A binder for the DUF6894 domain-containing protein from Devosia faces a chemically mixed site, where aromatic and aliphatic side chains lie among polar and acidic ones on a surface of strands and loops. The problem is to cover nonpolar surface while giving any buried polar group a partner in place of the water it loses.

The target sequence is: MPRYFFHVVNGEFLPDAEGMEIDALDRVKAEAIRVAGEMIRDQGFKLWQTGRYDMYVVDEQNRTQLKLSFEAEDLTGELSGEPDTAMKGTG

The starting binder, a nanobody of 122 residues, is: EVQLVESGGGLVQPGRSLTLSCAASGFTVSTYTMGWYRQAPGKQRELVALIWNNFTLYADSVKGRFTISRDNAKNSIYLQMNSLRPEDTALYYCAKSPSDNFGFNENDAVYWGQGTQVTVSS

Structure prediction before any mutation:
């Protein structure tokens, strides 16, 4: 049964040395979503501090099969009125 | 005794290449997460590249330009840096994870070398 490894980068590298045996790609994708969701929920404000959570799903031949990414951007300080001159095409 | 000795830094013009080396002693590089970090003046230290087992990872800012590699016979890691930019100017550190089969994380000690300076300037 194929084994997959779910490595995470969210301000630090957290390798998955154990992995999990999963025999269908659709179930690999479901597991990736479940684990990433739980980690982001449990890490509190960490995603707001780092801005990015990446999960690399890697097979036993060390080939990255899937990447799942989440991005958080705090726009409260940047929306105060100066965004739009690029839309005019002035360069 | 764990030791990491970086070398290969220097002053180069934008667009040029450098190869950094890290010679390790007191442990076997192939059994740990190894990596390159950099710190520019006034900035936080940031991960540039890592290698764990055969998995490699790069910061977005260097992906496609930098390559990490490992030579087990020489117990060393390397960073090939191509198409260097002024923004790559920093002190570059070789780093070792605290335990085998673990990566770098905020709760564990990371071992560092002295660093090697890379300066990219016209």
């Amino acid at each position: 049964m194929p084994r997959y490894f779910f490595h995470v980068v969210n301000g630090e590298f957290l390798p998955d040395a154990e992995g999990m045996e999963i025999d269908a790609l659709d179930r690999v994708k479901a597991e990736a979503i479940r684990v990433a969701g739980e980690m982001i929920r449990d890490q509190g404000f960490k995603l707001w501090q780092t801005g990015r959570y990446d999960m690399y799903v890697v097979d036993e031949q060390n080939r990255t099969q899937l990447k799942l990414s989440f991005e958080a951007e705090d726009l409260t300080g940047e929306l105060s009125g100066e965004p739009d001159t690029a839309m005019k095409g002035t360069g | 005794e764990v030791q990491l000795v970086e070398s290969g830094g220097g002053l180069v013009q934008p667009g040029r290449s450098l190869t950094l080396s890290c010679a390790a002693s007191g442990f076997t590089v192939s059994t740990y997460t190894m990596g390159w970090y950099r710190q520019a003046p006034g900035k936080q230290r940031e991960l540039v590249a890592l290698i764990w087992n055969n998995f490699t990872l790069y910061a977005d800012s260097v992906k496609g330009r930098f390559t990490i590699s490992r030579d087990n016979a020489k117990n060393s890691i390397y960073l090939q840096m191509n198409s260097l930019r002024p923004e790559d100017t920093a002190l570059y550190y070789c780093a070792k994870s605290p335990s085998d089969n673990f990566g770098f994380n905020e709760n564990d000690a990371v071992y560092w070398g002295q660093g090697t300076q890379v300066t990219v300037s016209s």

Residues are numbered sequentially along each chain, without an antibody numbering scheme. All structures, and all verdicts on whether an edit helps or harms binding, are computed rather than measured. Each variant makes one edit to the parent sequence, the best design up to that point.

## Variant 1: N101D

With N101D applied, binding is predicted to be maintained. In the binder's third complementarity-determining loop, CDR3, Asn101 only grazes target Ala17, and Asp101 has no lasting contact. Binder Phe102 gains packing on target Leu14, without evident benefit. Position 101 seems peripheral enough to tolerate a charge, and the parent sequence stays as it is.

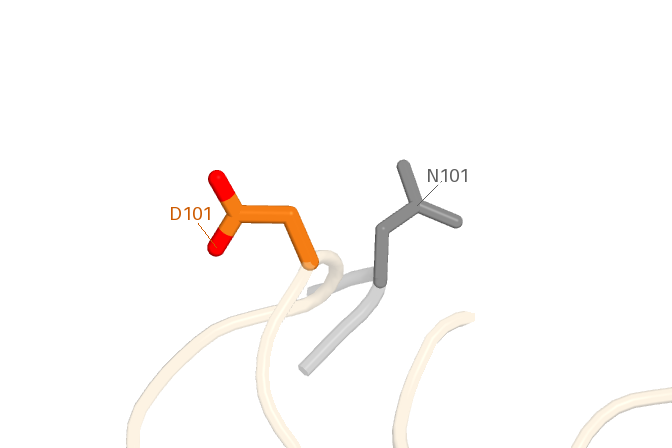
N101D, with the old binder laid onto the new pose, the old side chain gray and the new one orange; no target residue (blue in close-ups) is near enough to be drawn. Here and below, any dashes link polar atoms that lie close in one sampled model; the text goes by what most predictions agree on, which may be fewer bonds.

## Variant 2: N54A

Under N54A, the interface is expected to become weaker. In CDR2, Asn54 rests against target Asn62 and makes a backbone hydrogen bond to it. The alanine variant cannot be placed reliably on the target, so its contacts are unknown, but a methyl group may be a poor partner for this polar neighbor. Asn54 stays.

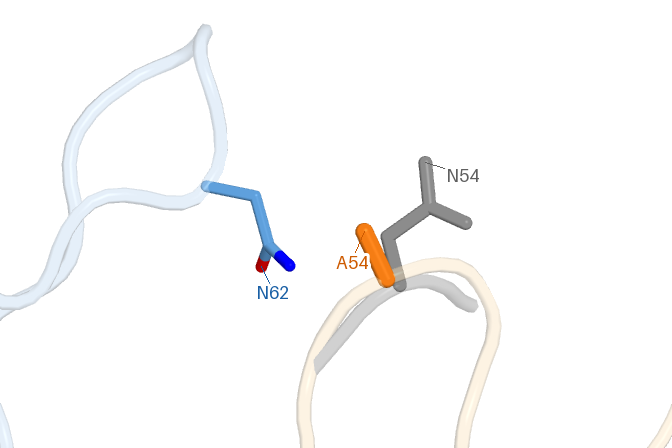
N54A beside target Asn62, with the variant laid onto the earlier design's pose.

## Variant 3: F55Y

In terms of predicted binding, F55Y is a step backward from the parent sequence. Phe55 of CDR2 nestles among target His7, Phe13, Tyr56 and Val58, and makes a backbone hydrogen bond to Asn62. Tyrosine adds only a hydroxyl, yet no dependable pose emerges. That group may crowd the site or be costly to bury, and the edit is dropped.

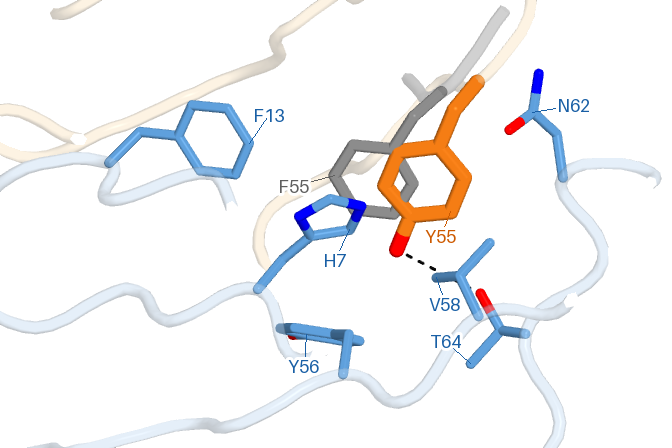
F55Y among target His7, Phe13, Tyr56, Val58, Asn62 and Thr64.

## Variant 4: T33N

The T33N variant is predicted to bind less avidly than the parent sequence. Thr33 of CDR1 lies against target Phe13, whereas the placement of the asparagine variant is uncertain. Threonine offers a methyl group that plausibly suits an aromatic ring better than a polar amide does, and it is retained.

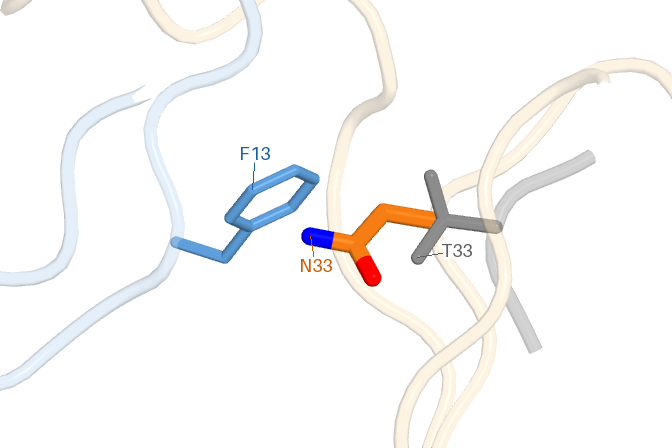
T33N beside target Phe13.

## Variant 5: N54Y

Our model estimates that N54Y diminishes binding. The CDR2 contact with target Asn62 can no longer be assessed, because the complex has no trustworthy geometry. Since alanine also fares poorly, bulk alone is an incomplete explanation; the position may need a side chain that is both compact and polar. The edit is set aside.

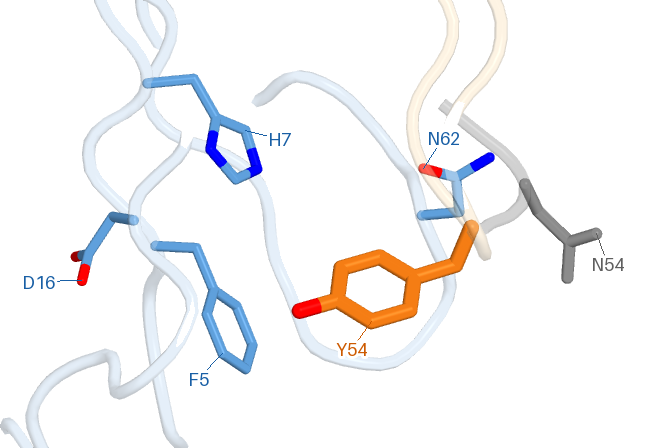
N54Y with target Phe5, His7, Asp16 and Asn62.

## Variant 6: W52T

With W52T in place, computed binding is far weaker than for the parent sequence. Trp52 of CDR2 spans target His7, Phe13, Pro15 and Ala17, bridging a strand and a loop. The threonine variant yields no convincing complex, probably because so small a side chain cannot replace the broad indole surface. The starting design remains the parent sequence.

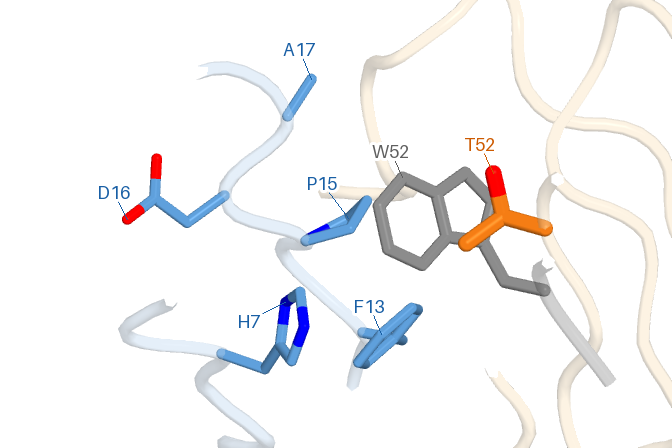
W52T with target His7, Phe13, Pro15, Asp16 and Ala17.

## Variant 7: E106I

With E106I applied, binding is predicted to be enhanced. Glu106 of CDR3 has no persistent partner on the target. Ile106 packs against target Glu12 and forms a main-chain to main-chain hydrogen bond with target Gly11.

Removing a negative charge near Glu12 may let the loop approach closely enough for the backbones to pair, although the added nonpolar surface could also contribute. A side-chain edit can thus bring about a bond in which the side chain takes no part. E106I joins the parent sequence.

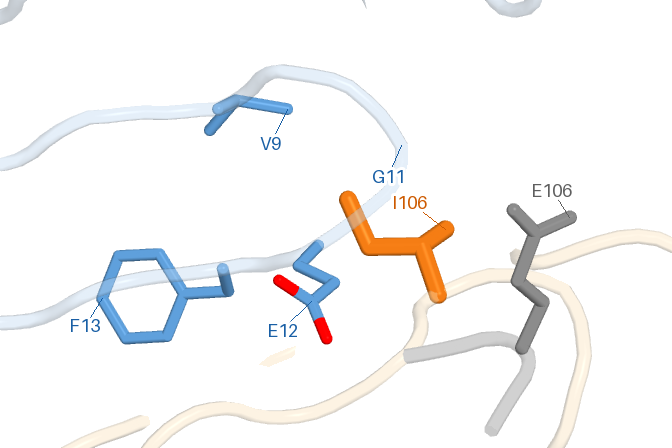
E106I with target Val9, Gly11, Glu12 and Phe13, the old binder laid onto the new pose.

## Variant 8: L50F

Under L50F, the modelled interface becomes neither stronger nor weaker. Both leucine and phenylalanine at this CDR2 position contact target Phe13, but binder Thr33 loses its own contact with that ring. The larger side chain may simply trade one patch of packing for another. The parent sequence is unchanged.

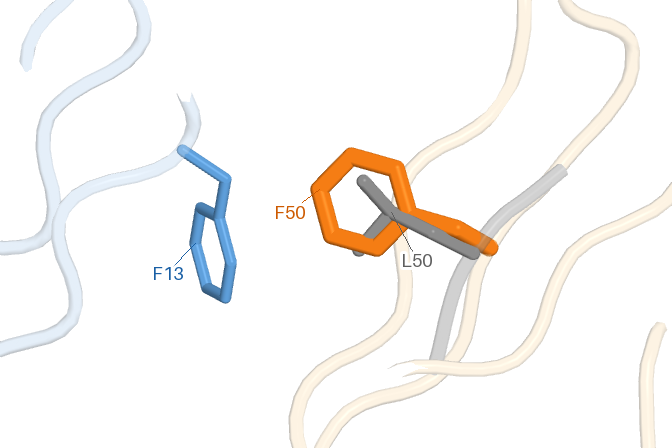
L50F beside target Phe13.

## Variant 9: F104I

For predicted binding, F104I is neither a gain nor a loss. Phe104 of CDR3 pairs its backbone with that of target Phe13 through a hydrogen bond, while Ile104 merely brushes that residue. The contacts do not explain why this costs so little. The edit is not carried forward.

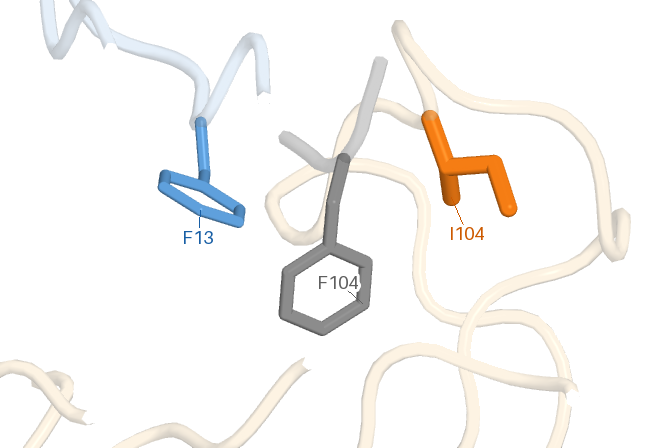
F104I beside target Phe13.

## Variant 10: N54S

The N54S variant is expected to bind about as well as the parent sequence. Ser54 preserves both CDR2 interactions with target Asn62, the packing and the backbone hydrogen bond. Set beside alanine and tyrosine, this supports a preference for compact polar residues. With nothing gained, Asn54 stays.

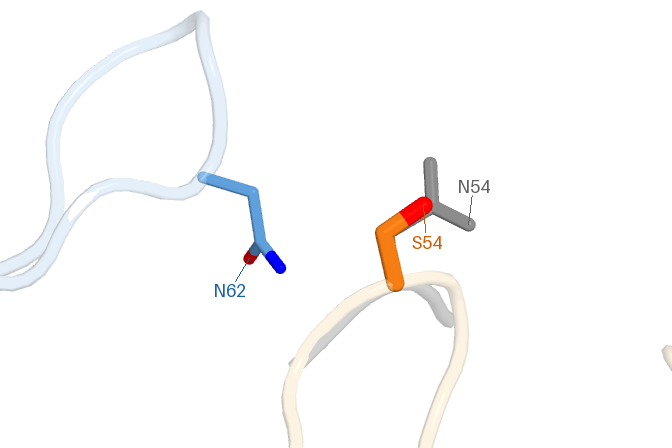
N54S beside target Asn62.

## Variant 11: T33N

Our model estimates that T33N, now in the presence of Ile106, greatly diminishes binding. Thr33 of CDR1 again touches target Phe13, and the asparagine variant again cannot be positioned with confidence. A penalty in both backgrounds suggests that the amide itself fits poorly here, and the edit is discarded.

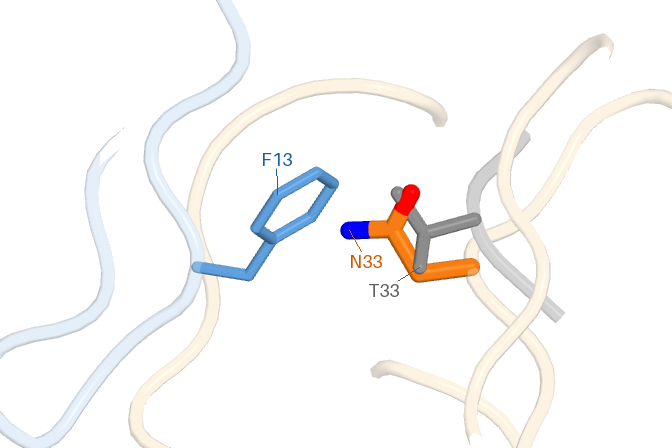
T33N with target Phe13.

## Variant 12: F102G

With F102G in place, predicted binding is stronger than for the parent sequence. At this CDR3 position, phenylalanine and glycine alike only skim target Phe13 and Pro15, so direct contacts do not account for the gain. Glycine may relieve crowding or allow a backbone turn that helps seat the loop. The parent sequence now carries E106I and F102G.

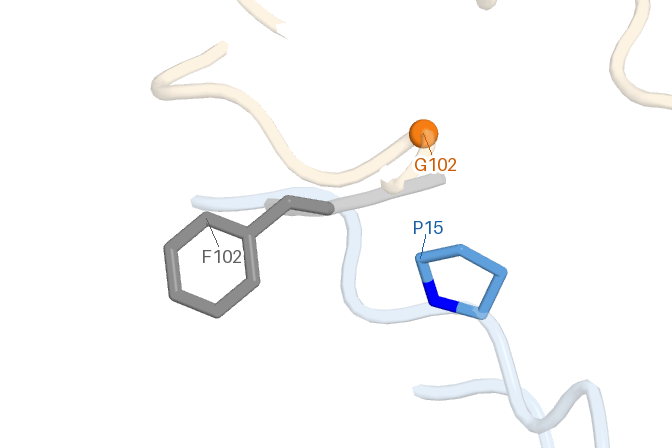
F102G near target Pro15, with the old binder laid onto the new pose.

## Variant 13: G102I

With G102I applied, binding is predicted to be sharply reduced. Of glycine's faint contacts, Ile102 keeps only the one with target Phe13. Farther along CDR3, Phe104 stops packing against target Phe13, and Ile106 against target Gly11. A side chain branched close to the backbone may distort the loop and unseat its neighbors. Gly102 is kept.

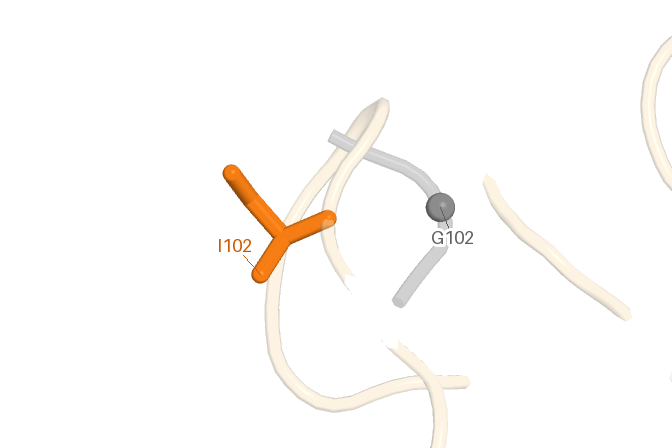
G102I, with the old binder laid onto the new pose and no target residue close enough to be drawn.

## Variant 14: F104Y

Under F104Y, the interface is expected to weaken. In the current parent sequence, Phe104 both packs against target Phe13 and hydrogen-bonds to its backbone. Tyr104 keeps the bond but loses the packing, while binder Ile106 gains contact with Phe13. Since isoleucine is tolerated in an earlier background, the polar hydroxyl is a plausible cause. Phe104 stays.

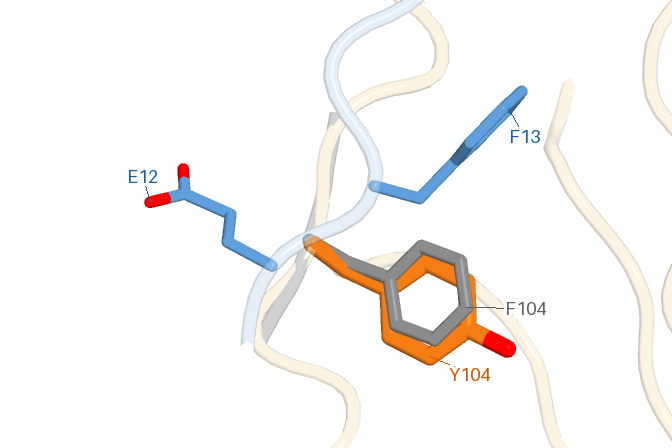
F104Y with target Glu12 and Phe13.

## Variant 15: G103S

In terms of computed binding, G103S is level with the parent sequence. Gly103 of CDR3 lightly touches target Phe13 and Pro15, whereas Ser103 settles against target Leu14. This position appears to have room for a small side chain, but the new contact brings no net advantage and the edit is not adopted.

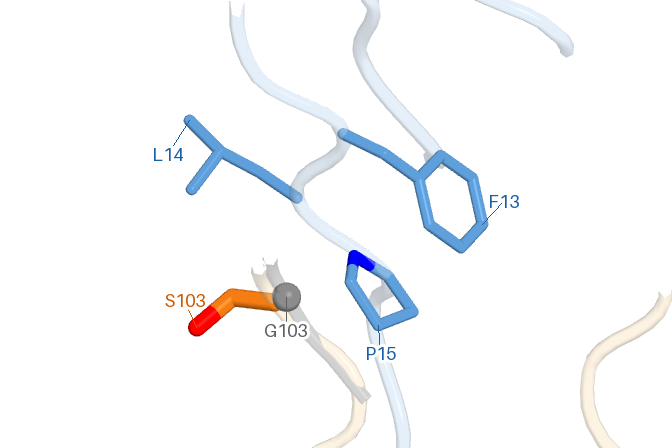
G103S with target Phe13, Leu14 and Pro15.

## Variant 16: L50Y

The L50Y variant is predicted to bind far less avidly than the parent sequence. Tyr50 of CDR2 still meets target Phe13, but the binder shifts. Its Asn54 loses packing on target Asn62, its Phe104 loses packing on target Phe13, and its Ile106 loses the backbone bond to target Gly11. Phenylalanine is tolerated here in variant 8, which points to the hydroxyl more than the ring. The edit is rejected.

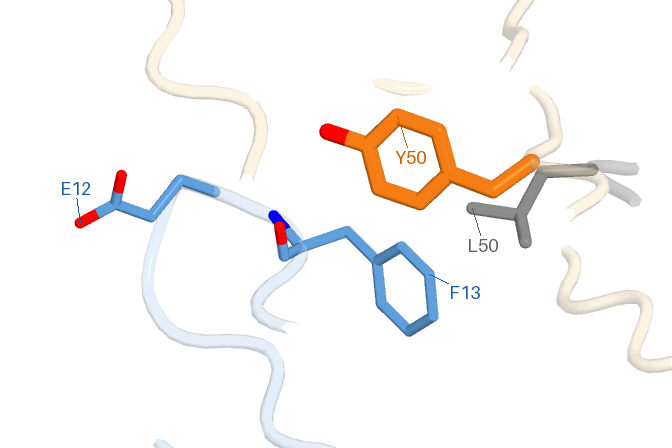
L50Y with target Glu12 and Phe13.

## Variant 17: L50F

Our model estimates that L50F, made with Gly102 present, boosts binding. Phe50 takes over leucine's contact with target Phe13, and binder Thr33 again loses touch with that ring, but this time the pose shifts.

The same edit is neutral in variant 8, whose background differs only at position 102. A more pliable CDR3 may let the two aromatic rings meet more favorably, although the contacts alone do not establish this. L50F joins the parent sequence.

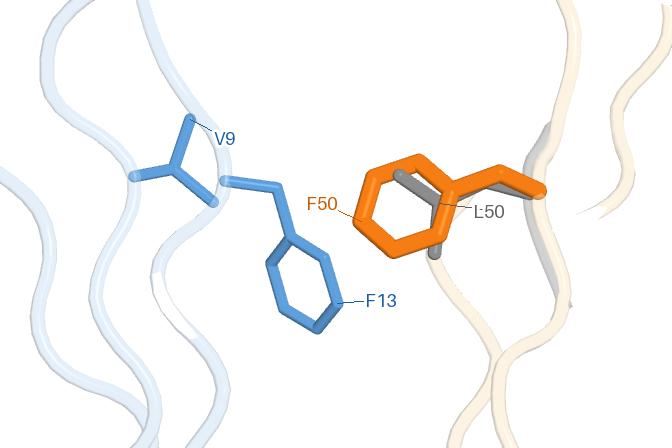
L50F with target Val9 and Phe13.

## Variant 18: G102P

With G102P in place, modelled binding is far weaker than for the parent sequence. Pro102 packs against target Pro15, which glycine only grazes. However, binder Asn54 loses its hydrogen bond to target Asn62, and binder Ile106 its packing on target Gly11. Proline restricts the backbone, so this result, like those for phenylalanine and isoleucine, is consistent with CDR3 needing glycine's freedom here. Gly102 stays.

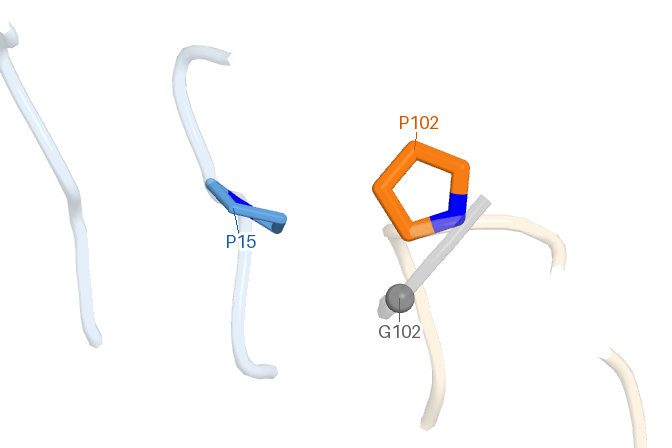
G102P beside target Pro15.

## The resulting design

The best design overall is variant 17, which combines L50F, F102G and E106I. It ranks far above the start in predicted binding, and its interface is modelled with confidence.

Its sequence is: EVQLVESGGGLVQPGRSLTLSCAASGFTVSTYTMGWYRQAPGKQRELVAFIWNNFTLYADSVKGRFTISRDNAKNSIYLQMNSLRPEDTALYYCAKSPSDNGGFNINDAVYWGQGTQVTVSS

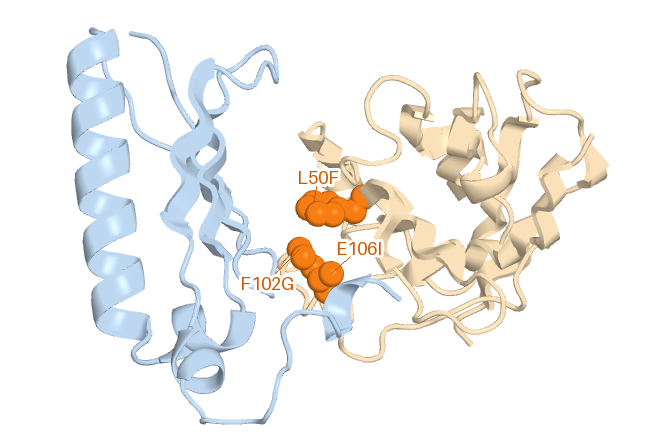
The whole final complex, with the target pale blue, the binder pale orange and the side chains that differ from the start as orange spheres.

## What this target asks of a binder

The predictions favor a nonpolar, largely aromatic surface around target Phe13. CDR2 supplies Phe50, Trp52 and Phe55, the last two also reaching target His7, while Leu57 covers target Tyr56. Binder position 54, next to target Asn62, is best served by a compact polar residue, asparagine or serine.

In CDR3, they favor backbone pairing with target Gly11 and Phe13, with isoleucine rather than glutamate at 106, a nonpolar residue at 104 and glycine at 102. Positions 101 and 103 tolerate the modest edits tried.

The edits to avoid, on this computed evidence, are tyrosine at binder positions 50, 55 or 104, alanine or tyrosine at 54, asparagine at 33, a small replacement such as threonine for Trp52, and bulky or rigid residues at 102. Context also matters, since phenylalanine at 50 is favored over leucine only in the background that has Gly102.